The target is a PTS sugar transporter from Streptomyces, possibly a single domain of it.

Target sequence: MPDPEENAPDIDGIIKGLGGPENVQDSSTHNHDLLVVVRDVSLVDEGALKAAGAAKVSRHSETSSFKIAIGPDVDAVVWAIES

Starting nanobody, numbered sequentially along the chain: EVQLVESGGGLVQAGDSLRLSCTASGRTSTILAMAWFRQAPGKEREFVSVIRWHSGIADYADSVRGRFSISADSAKNTVYLQMNSLKPEDTAVYYCAVFTNPDKRDIRDEDSYDHWGQGTQVTVSS

Folding the sequences together gives this model.
């Protein structure tokens, strides 16, 4: 029996794994993926993102852009990031 | 769902301070922001303050900016409203509310809020 809470990402963990809200320059969604541009790539912790519920973390080449597979609750993550 | 319990209301004199608390329980993982609204007798309910749950960024109605301070303790699922320099005009029932729906964009609009507490009375006498 799917429980919405069982599929929900740990939003605080996602934000921390991105290096904090100050490190996020731009965010948006595509399907169930979070698309982000960060200010300092060295602050991005891929392991923390996966522990927080990201199924996959992909960095676009050597840029500061990441695609993070979140799932159906990705809009709540974007909302939480944008202040 | 999310249940909210306010506390800390009471009768105080103008110039006094008072701290309200609101504790959330239930499906608290869905909380995106928590807010305080108030309703004075004969008036419509009005926005007081909001805190974005994950960033800690706060906003205030102009009438309370500089006097009221909102904060959160996420470990306790609790939001606080510190009310300083209280005026008789602050007399109202204060309501805690949670914002859980990212499709709603105006966090100052009471219609954006899904869950409400029963309210706590604050009375400020001169």
């Amino acid at each position: 029996m799917p429980d919405p809470e069982e599929n929900a990402p740990d939003i605080d963990g996602i934000i921390k794994g991105l290096g904090g809200p100050e490190n996020v320059q731009d965010s948006s969604t595509h399907n169930h993926d979070l698309l982000v541009v960060v200010r300092d790539v060295s602050l991005v912790d891929e392991g923390a993102l996966k522990a927080a519920g990201a199924a996959k973390v992909s960095r676009h080449s050597e840029t500061s852009s990441f695609k993070i597979a979140i799932g159906p609750d990705v809009d709540a993550v974007v909302w939480a990031i944008e202040s | 769902e999310v249940q909210l319990v306010e506390s800390g209301g009471g009768l105080v004199q103008a110039g006094d301070s008072l701290r309200l608390s609101c504790t959330a329980s239930g499906r608290t993982s869905t909380i995106l922001a928590m807010a305080w609204f108030r309703q004075a007798p004969g008036k419509e309910r009005e926005f007081v303050s909001v805190i974005r749950w994950h960033s800690g960024i706060a906003d205030y109605a102009d009438s309370v900016r500089g006097r009221f301070s909102i904060s959160a303790d996420s470990a306790k699922n609790t939001v606080y409203l510190q009310m300083n320099s209280l005026k008789p005009e602050d007399t109202a029932v204060y309501y805690c509310a949670v914002f859980t729906n990212p499709d709603k964009r105006d966090i100052r609009d009471e219609d954006s809020y899904d869950h409400w507490g029963q309210g706590t009375q604050v009375t400020v006498s001169s």

All structures and outcomes here come from computed predictions, and no affinity has been measured.

## Mutant 1: R52S

The nanobody's R52, in CDR2, lies against target W79 and S83 and hydrogen-bonds to the backbone of E82. Is R52S predicted to bind better, worse or equally well?

Worse, so the starting design remains the current lead. The mutant has no reliable modelled placement, but serine is probably too short to reach the target's backbone.

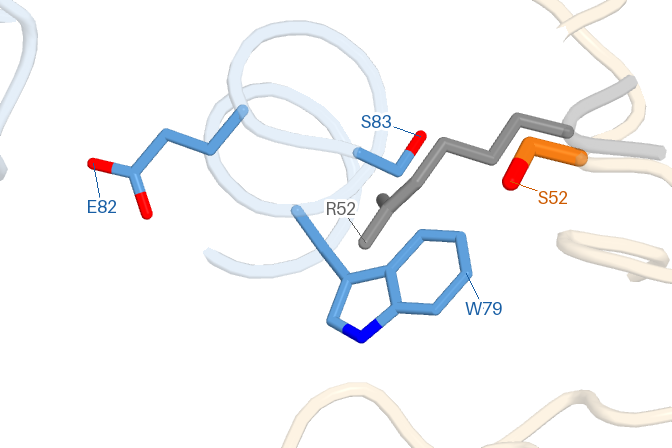
R52S beside target W79, E82 and S83, with the old side chain gray, the new one orange and target residues blue. The close-ups each come from a single predicted structure, whose polar contacts are dashed; the text follows the consensus of the predictions, so the two can differ.

## Mutant 2: L32R

L32, in CDR1, rests on target A76 and W79. Is L32R tolerated without loss of predicted affinity?

No, the loss is large, and the binding geometry becomes uncertain. A long, charged side chain likely fits poorly against these nonpolar neighbours.

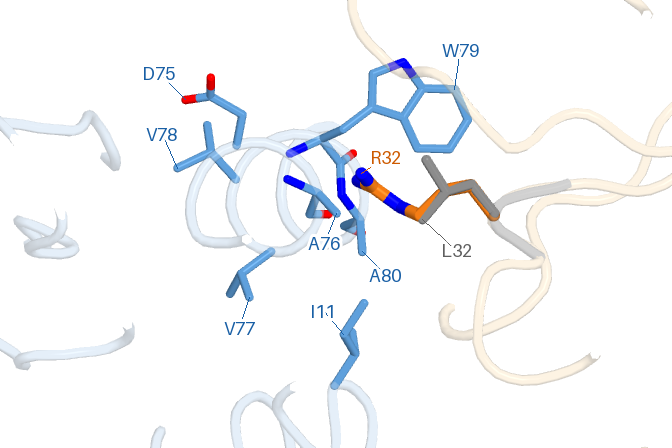
L32R overlaid on the earlier pose, near target A76, W79 and A80.

## Mutant 3: P102V/R105S/I107M

In CDR3, P102 touches target D75, A76 and W79, I107 touches W79, and R105 has no lasting contact. Is the effect of P102V/R105S/I107M on predicted affinity positive, negative or null?

Strongly negative, with no dependable complex. Two contacts with target W79 change together, which may matter, but no single substitution can be blamed.

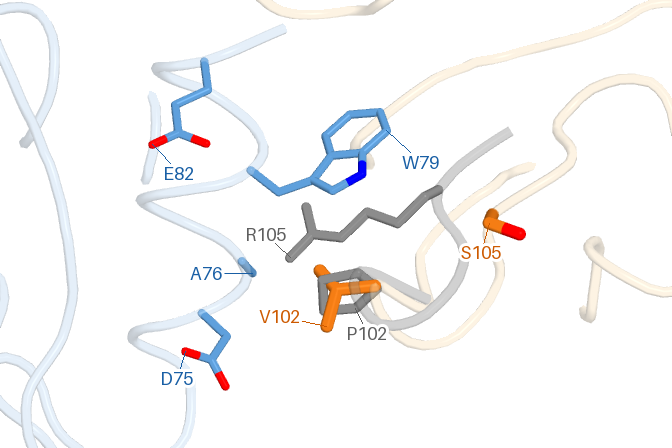
P102V and R105S with target D75, A76, W79 and E82.

## Mutant 4: R52L

R52 offers both a long chain against target W79 and a hydrogen bond to the E82 backbone. What is the predicted effect of R52L on binding?

Very negative, and the mutant cannot be placed with confidence. Leucine keeps hydrocarbon bulk but has no side-chain donor. Together with serine, it suggests that this position needs both reach and a polar tip.

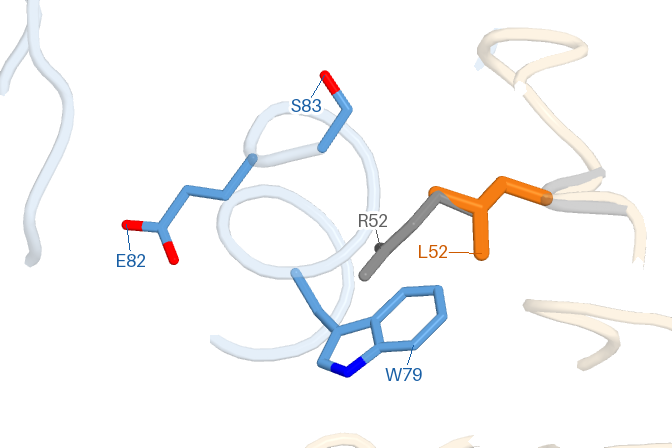
R52L overlaid on the earlier pose, beside target W79, E82 and S83.

## Mutant 5: H54Y/I107Y/R108L

CDR2's H54 contacts target I11 and A80 and hydrogen-bonds to D12. I107 leans on target W79, while R108 makes no steady contact. Is H54Y/I107Y/R108L a neutral change for predicted binding?

No, it is highly detrimental, leaving no trustworthy arrangement. The tyrosines may crowd sites suited to smaller residues, though the three effects cannot be separated.

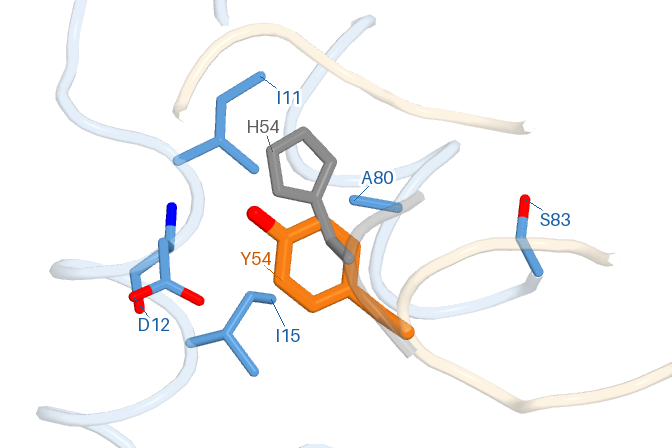
H54Y among target I11, D12, I15, A80 and S83.

## Mutant 6: I107M

I107 presses a branched side chain against target W79. Does I107M make a better, worse or equivalent predicted binder?

A worse one, with an unresolved binding mode. Methionine is also hydrophobic, so the likely problem is its longer, more flexible shape.

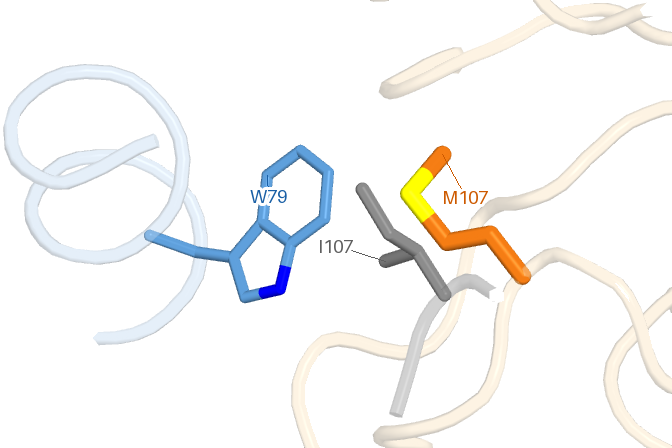
I107M next to target W79.

## Mutant 7: P102S

The ring of P102 meets target D75, A76 and W79. Can the nanobody take P102S without losing predicted affinity?

No, affinity is expected to fall, and no clear complex emerges. Serine offers less nonpolar surface and probably loosens a loop that proline holds in shape.

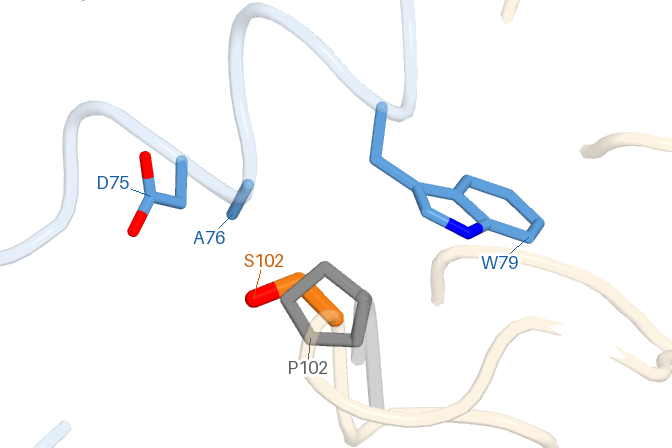
P102S beside target D75, A76 and W79.

## Mutant 8: R27F/P102R/K104Y

CDR1's R27 forms a salt bridge with target E5. P102 sits on target D75, A76 and W79, and K104 grazes W79. Is the predicted effect of R27F/P102R/K104Y positive, negative or null?

Negative, and the placement is uncertain. Losing the salt bridge or the proline could explain this, but neither is isolated here.

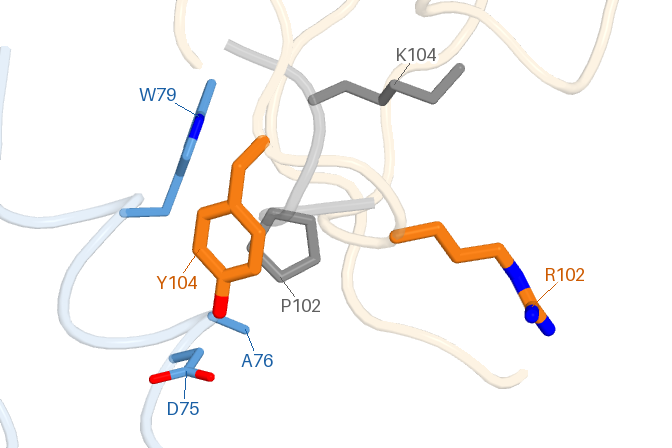
P102R and K104Y overlaid on the earlier pose, near target D75, A76 and W79.

## Mutant 9: S29G

S29, in CDR1, only brushes target E5. What does S29G do to predicted binding?

Little. The outcome is about the same, and the current lead keeps its serine. G29 hydrogen-bonds to target E5 through the backbone, which suggests that the hydroxyl is dispensable.

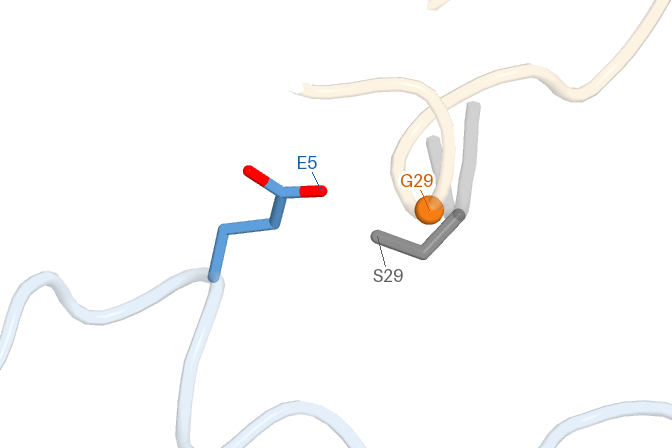
S29G near target E5.

## Mutant 10: P102E

P102 lies where target D75 adjoins A76 and W79. Is P102E neutral as far as predicted binding goes?

No, it is severely detrimental, with no convincing bound structure. Like the other replacements here, glutamate gives up proline's rigidity, and its charge probably also repels target D75.

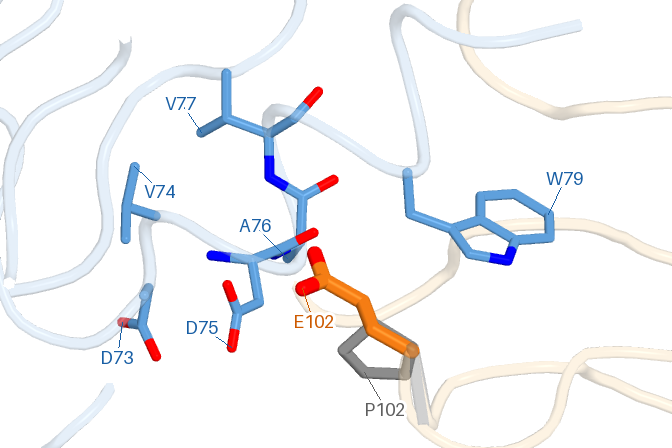
P102E overlaid on the earlier pose, near target D75, A76 and W79.

## Mutant 11: L32I

L32 fits against target A76 and W79. Is the isomeric swap L32I predicted to be better, worse or equivalent?

Far worse, and its position on the target is unclear. Isoleucine branches closer to the backbone, so this site appears to demand leucine's shape as well as its hydrophobicity.

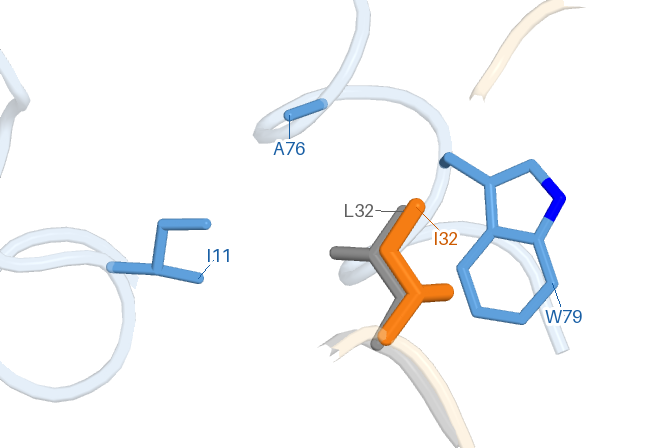
L32I overlaid on the earlier pose, with target I11, A76 and W79.

## Mutant 12: S55D

CDR2's S55 makes only glancing contact with target S83. Is S55D tolerated without a drop in predicted affinity?

No, the drop is steep, and no reliable complex is found. So faint a contact hardly explains this, but a new negative charge may be unwelcome on this acidic target.

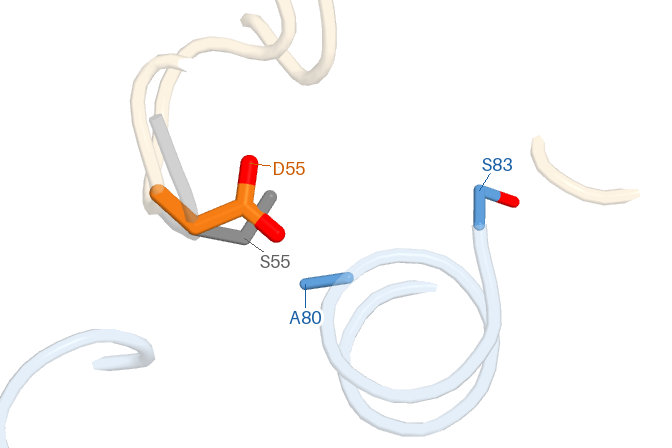
S55D near target A80 and S83.

## Mutant 13: F99L

F99, in CDR3, sets its aromatic ring against target W79. Does F99L have a positive, negative or null effect on predicted affinity?

Positive, and it becomes the current lead. L99 still touches target W79, and the backbone of binder K104 gains a hydrogen bond to that residue, while binder I57 loses contact with target S83. The smaller side chain may let CDR3 settle more snugly around the tryptophan.

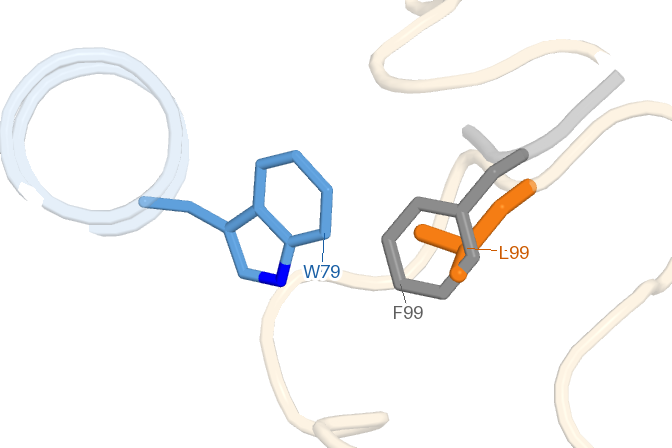
F99L against target W79.

## Mutant 14: S55I

In the current lead, S55 has no consistent contact with the target. How does S55I affect predicted binding?

Favorably, so it joins F99L in the current lead. I55 reaches target P21 and S83. A larger nonpolar residue probably covers surface that serine leaves unused, without the charge that aspartate brings.

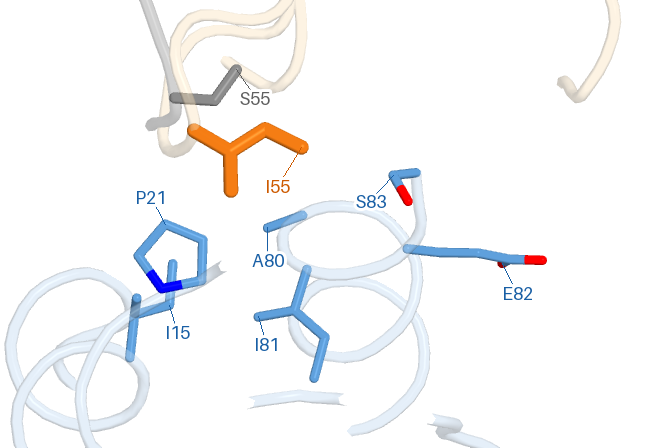
S55I with target I15, P21, I81 and S83.

## Mutant 15: R52K/D103S/D111N

R52 now rests on target W79 and hydrogen-bonds to the backbones of W79 and E82. In CDR3, D103 sits near the like-charged target D75, and D111 has no stable contact. Is R52K/D103S/D111N neutral for predicted binding?

No, it is beneficial, and all three substitutions enter the current lead. K52 preserves arginine's contacts, consistent with the need for a long donor. Neither S103 nor N111 steadily touches the target. Relief of repulsion from target D75 is a plausible reason, although no substitution can claim the gain alone.

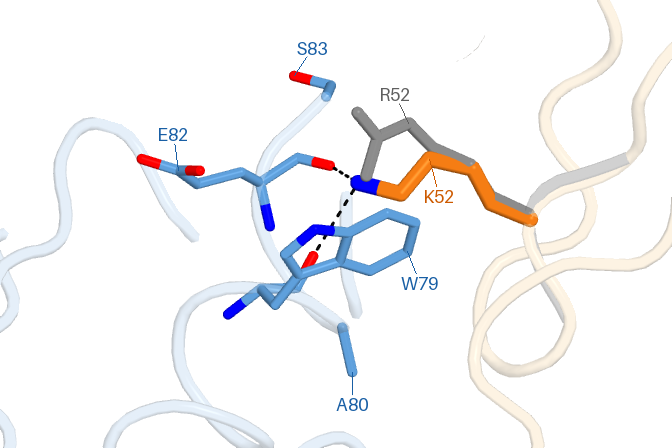
R52K beside target W79, A80, E82 and S83.

## Mutant 16: I107V

I107 still contacts target W79. Is I107V a better, worse or equivalent predicted binder?

Roughly equivalent, so the current lead retains isoleucine. V107 keeps the contact with target W79. Unlike methionine, valine shares isoleucine's branch next to the backbone, which may be the feature that matters.

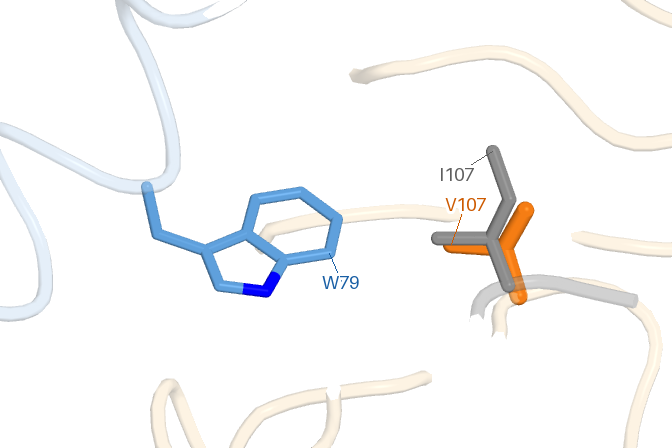
I107V against target W79.

## Mutant 17: A33V/I57L/I107S

CDR1's A33 and CDR3's I107 both touch target W79, and CDR2's I57 is back on target S83. Is A33V/I57L/I107S tolerated with predicted affinity intact?

No, much is lost, and the model gives no firm placement. Valine may crowd the tryptophan while serine removes nonpolar support, but the individual effects are unknown.

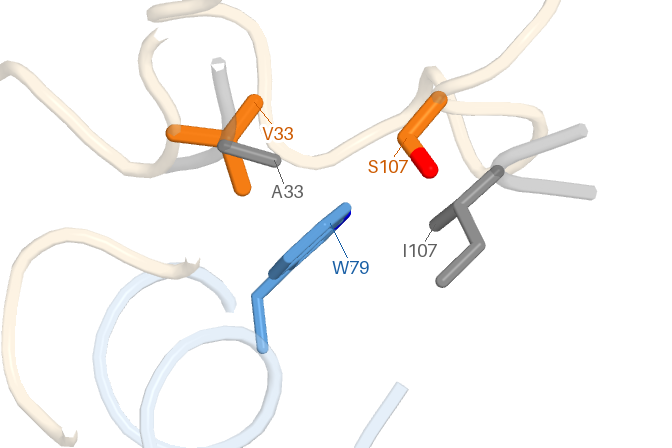
A33V and I107S around target W79.

## Mutant 18: S29W/L32M/I57P

S29 now hydrogen-bonds to target E5, while L32 contacts target W79 and I57 contacts target S83. Is the effect of S29W/L32M/I57P on predicted affinity positive, negative or null?

Sharply negative, with no credible bound arrangement, so the current lead stands. Position 32 has already proved sensitive, but the bulky tryptophan or a proline in CDR2 could also be responsible.

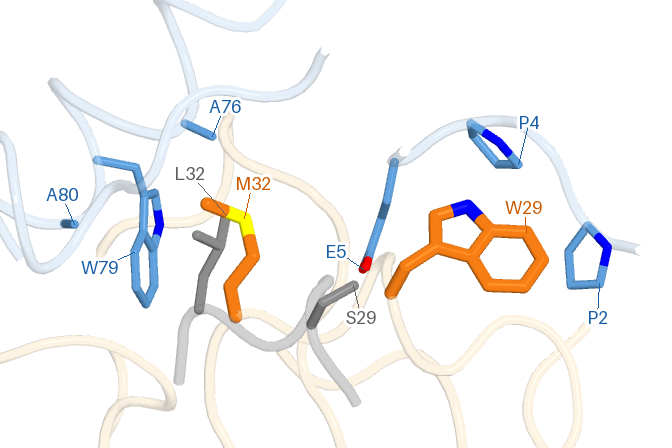
L32M and S29W with target E5, A76, W79 and A80.

## What the predictions favor

The best design carries R52K/S55I/F99L/D103S/D111N. It is predicted to bind far better than the start, with moderate confidence in its interface.

Final sequence: EVQLVESGGGLVQAGDSLRLSCTASGRTSTILAMAWFRQAPGKEREFVSVIKWHIGIADYADSVRGRFSISADSAKNTVYLQMNSLKPEDTAVYYCAVLTNPSKRDIRDENSYDHWGQGTQVTVSS

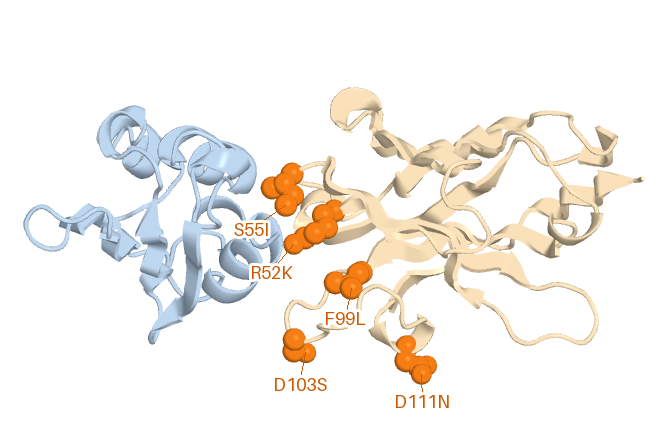
The whole final complex, with the target pale blue, the binder pale orange and side chains that differ from the start as orange spheres.

The predictions favor a close, largely nonpolar fit around target W79, supplied by binder L32, A33, L99, P102 and I107, with a backbone hydrogen bond from K104. Shape counts: leucine is preferred at 32 and 99, proline at 102, and isoleucine or valine at 107.

In CDR2, they favor lysine or arginine at 52 to reach the target's backbone at W79 and E82, and isoleucine at 55, which contacts target P21 and I81 in the final model. Binder H54 bonds to target D12 and I57 touches S83, though neither is tested alone. Near target E5, binder position 29 accepts serine or glycine.

The models argue against acidic residues at binder positions 55 and 102, and possibly 103, against short or purely nonpolar residues at 52, and against assuming that one hydrophobic side chain can stand in for another around target W79.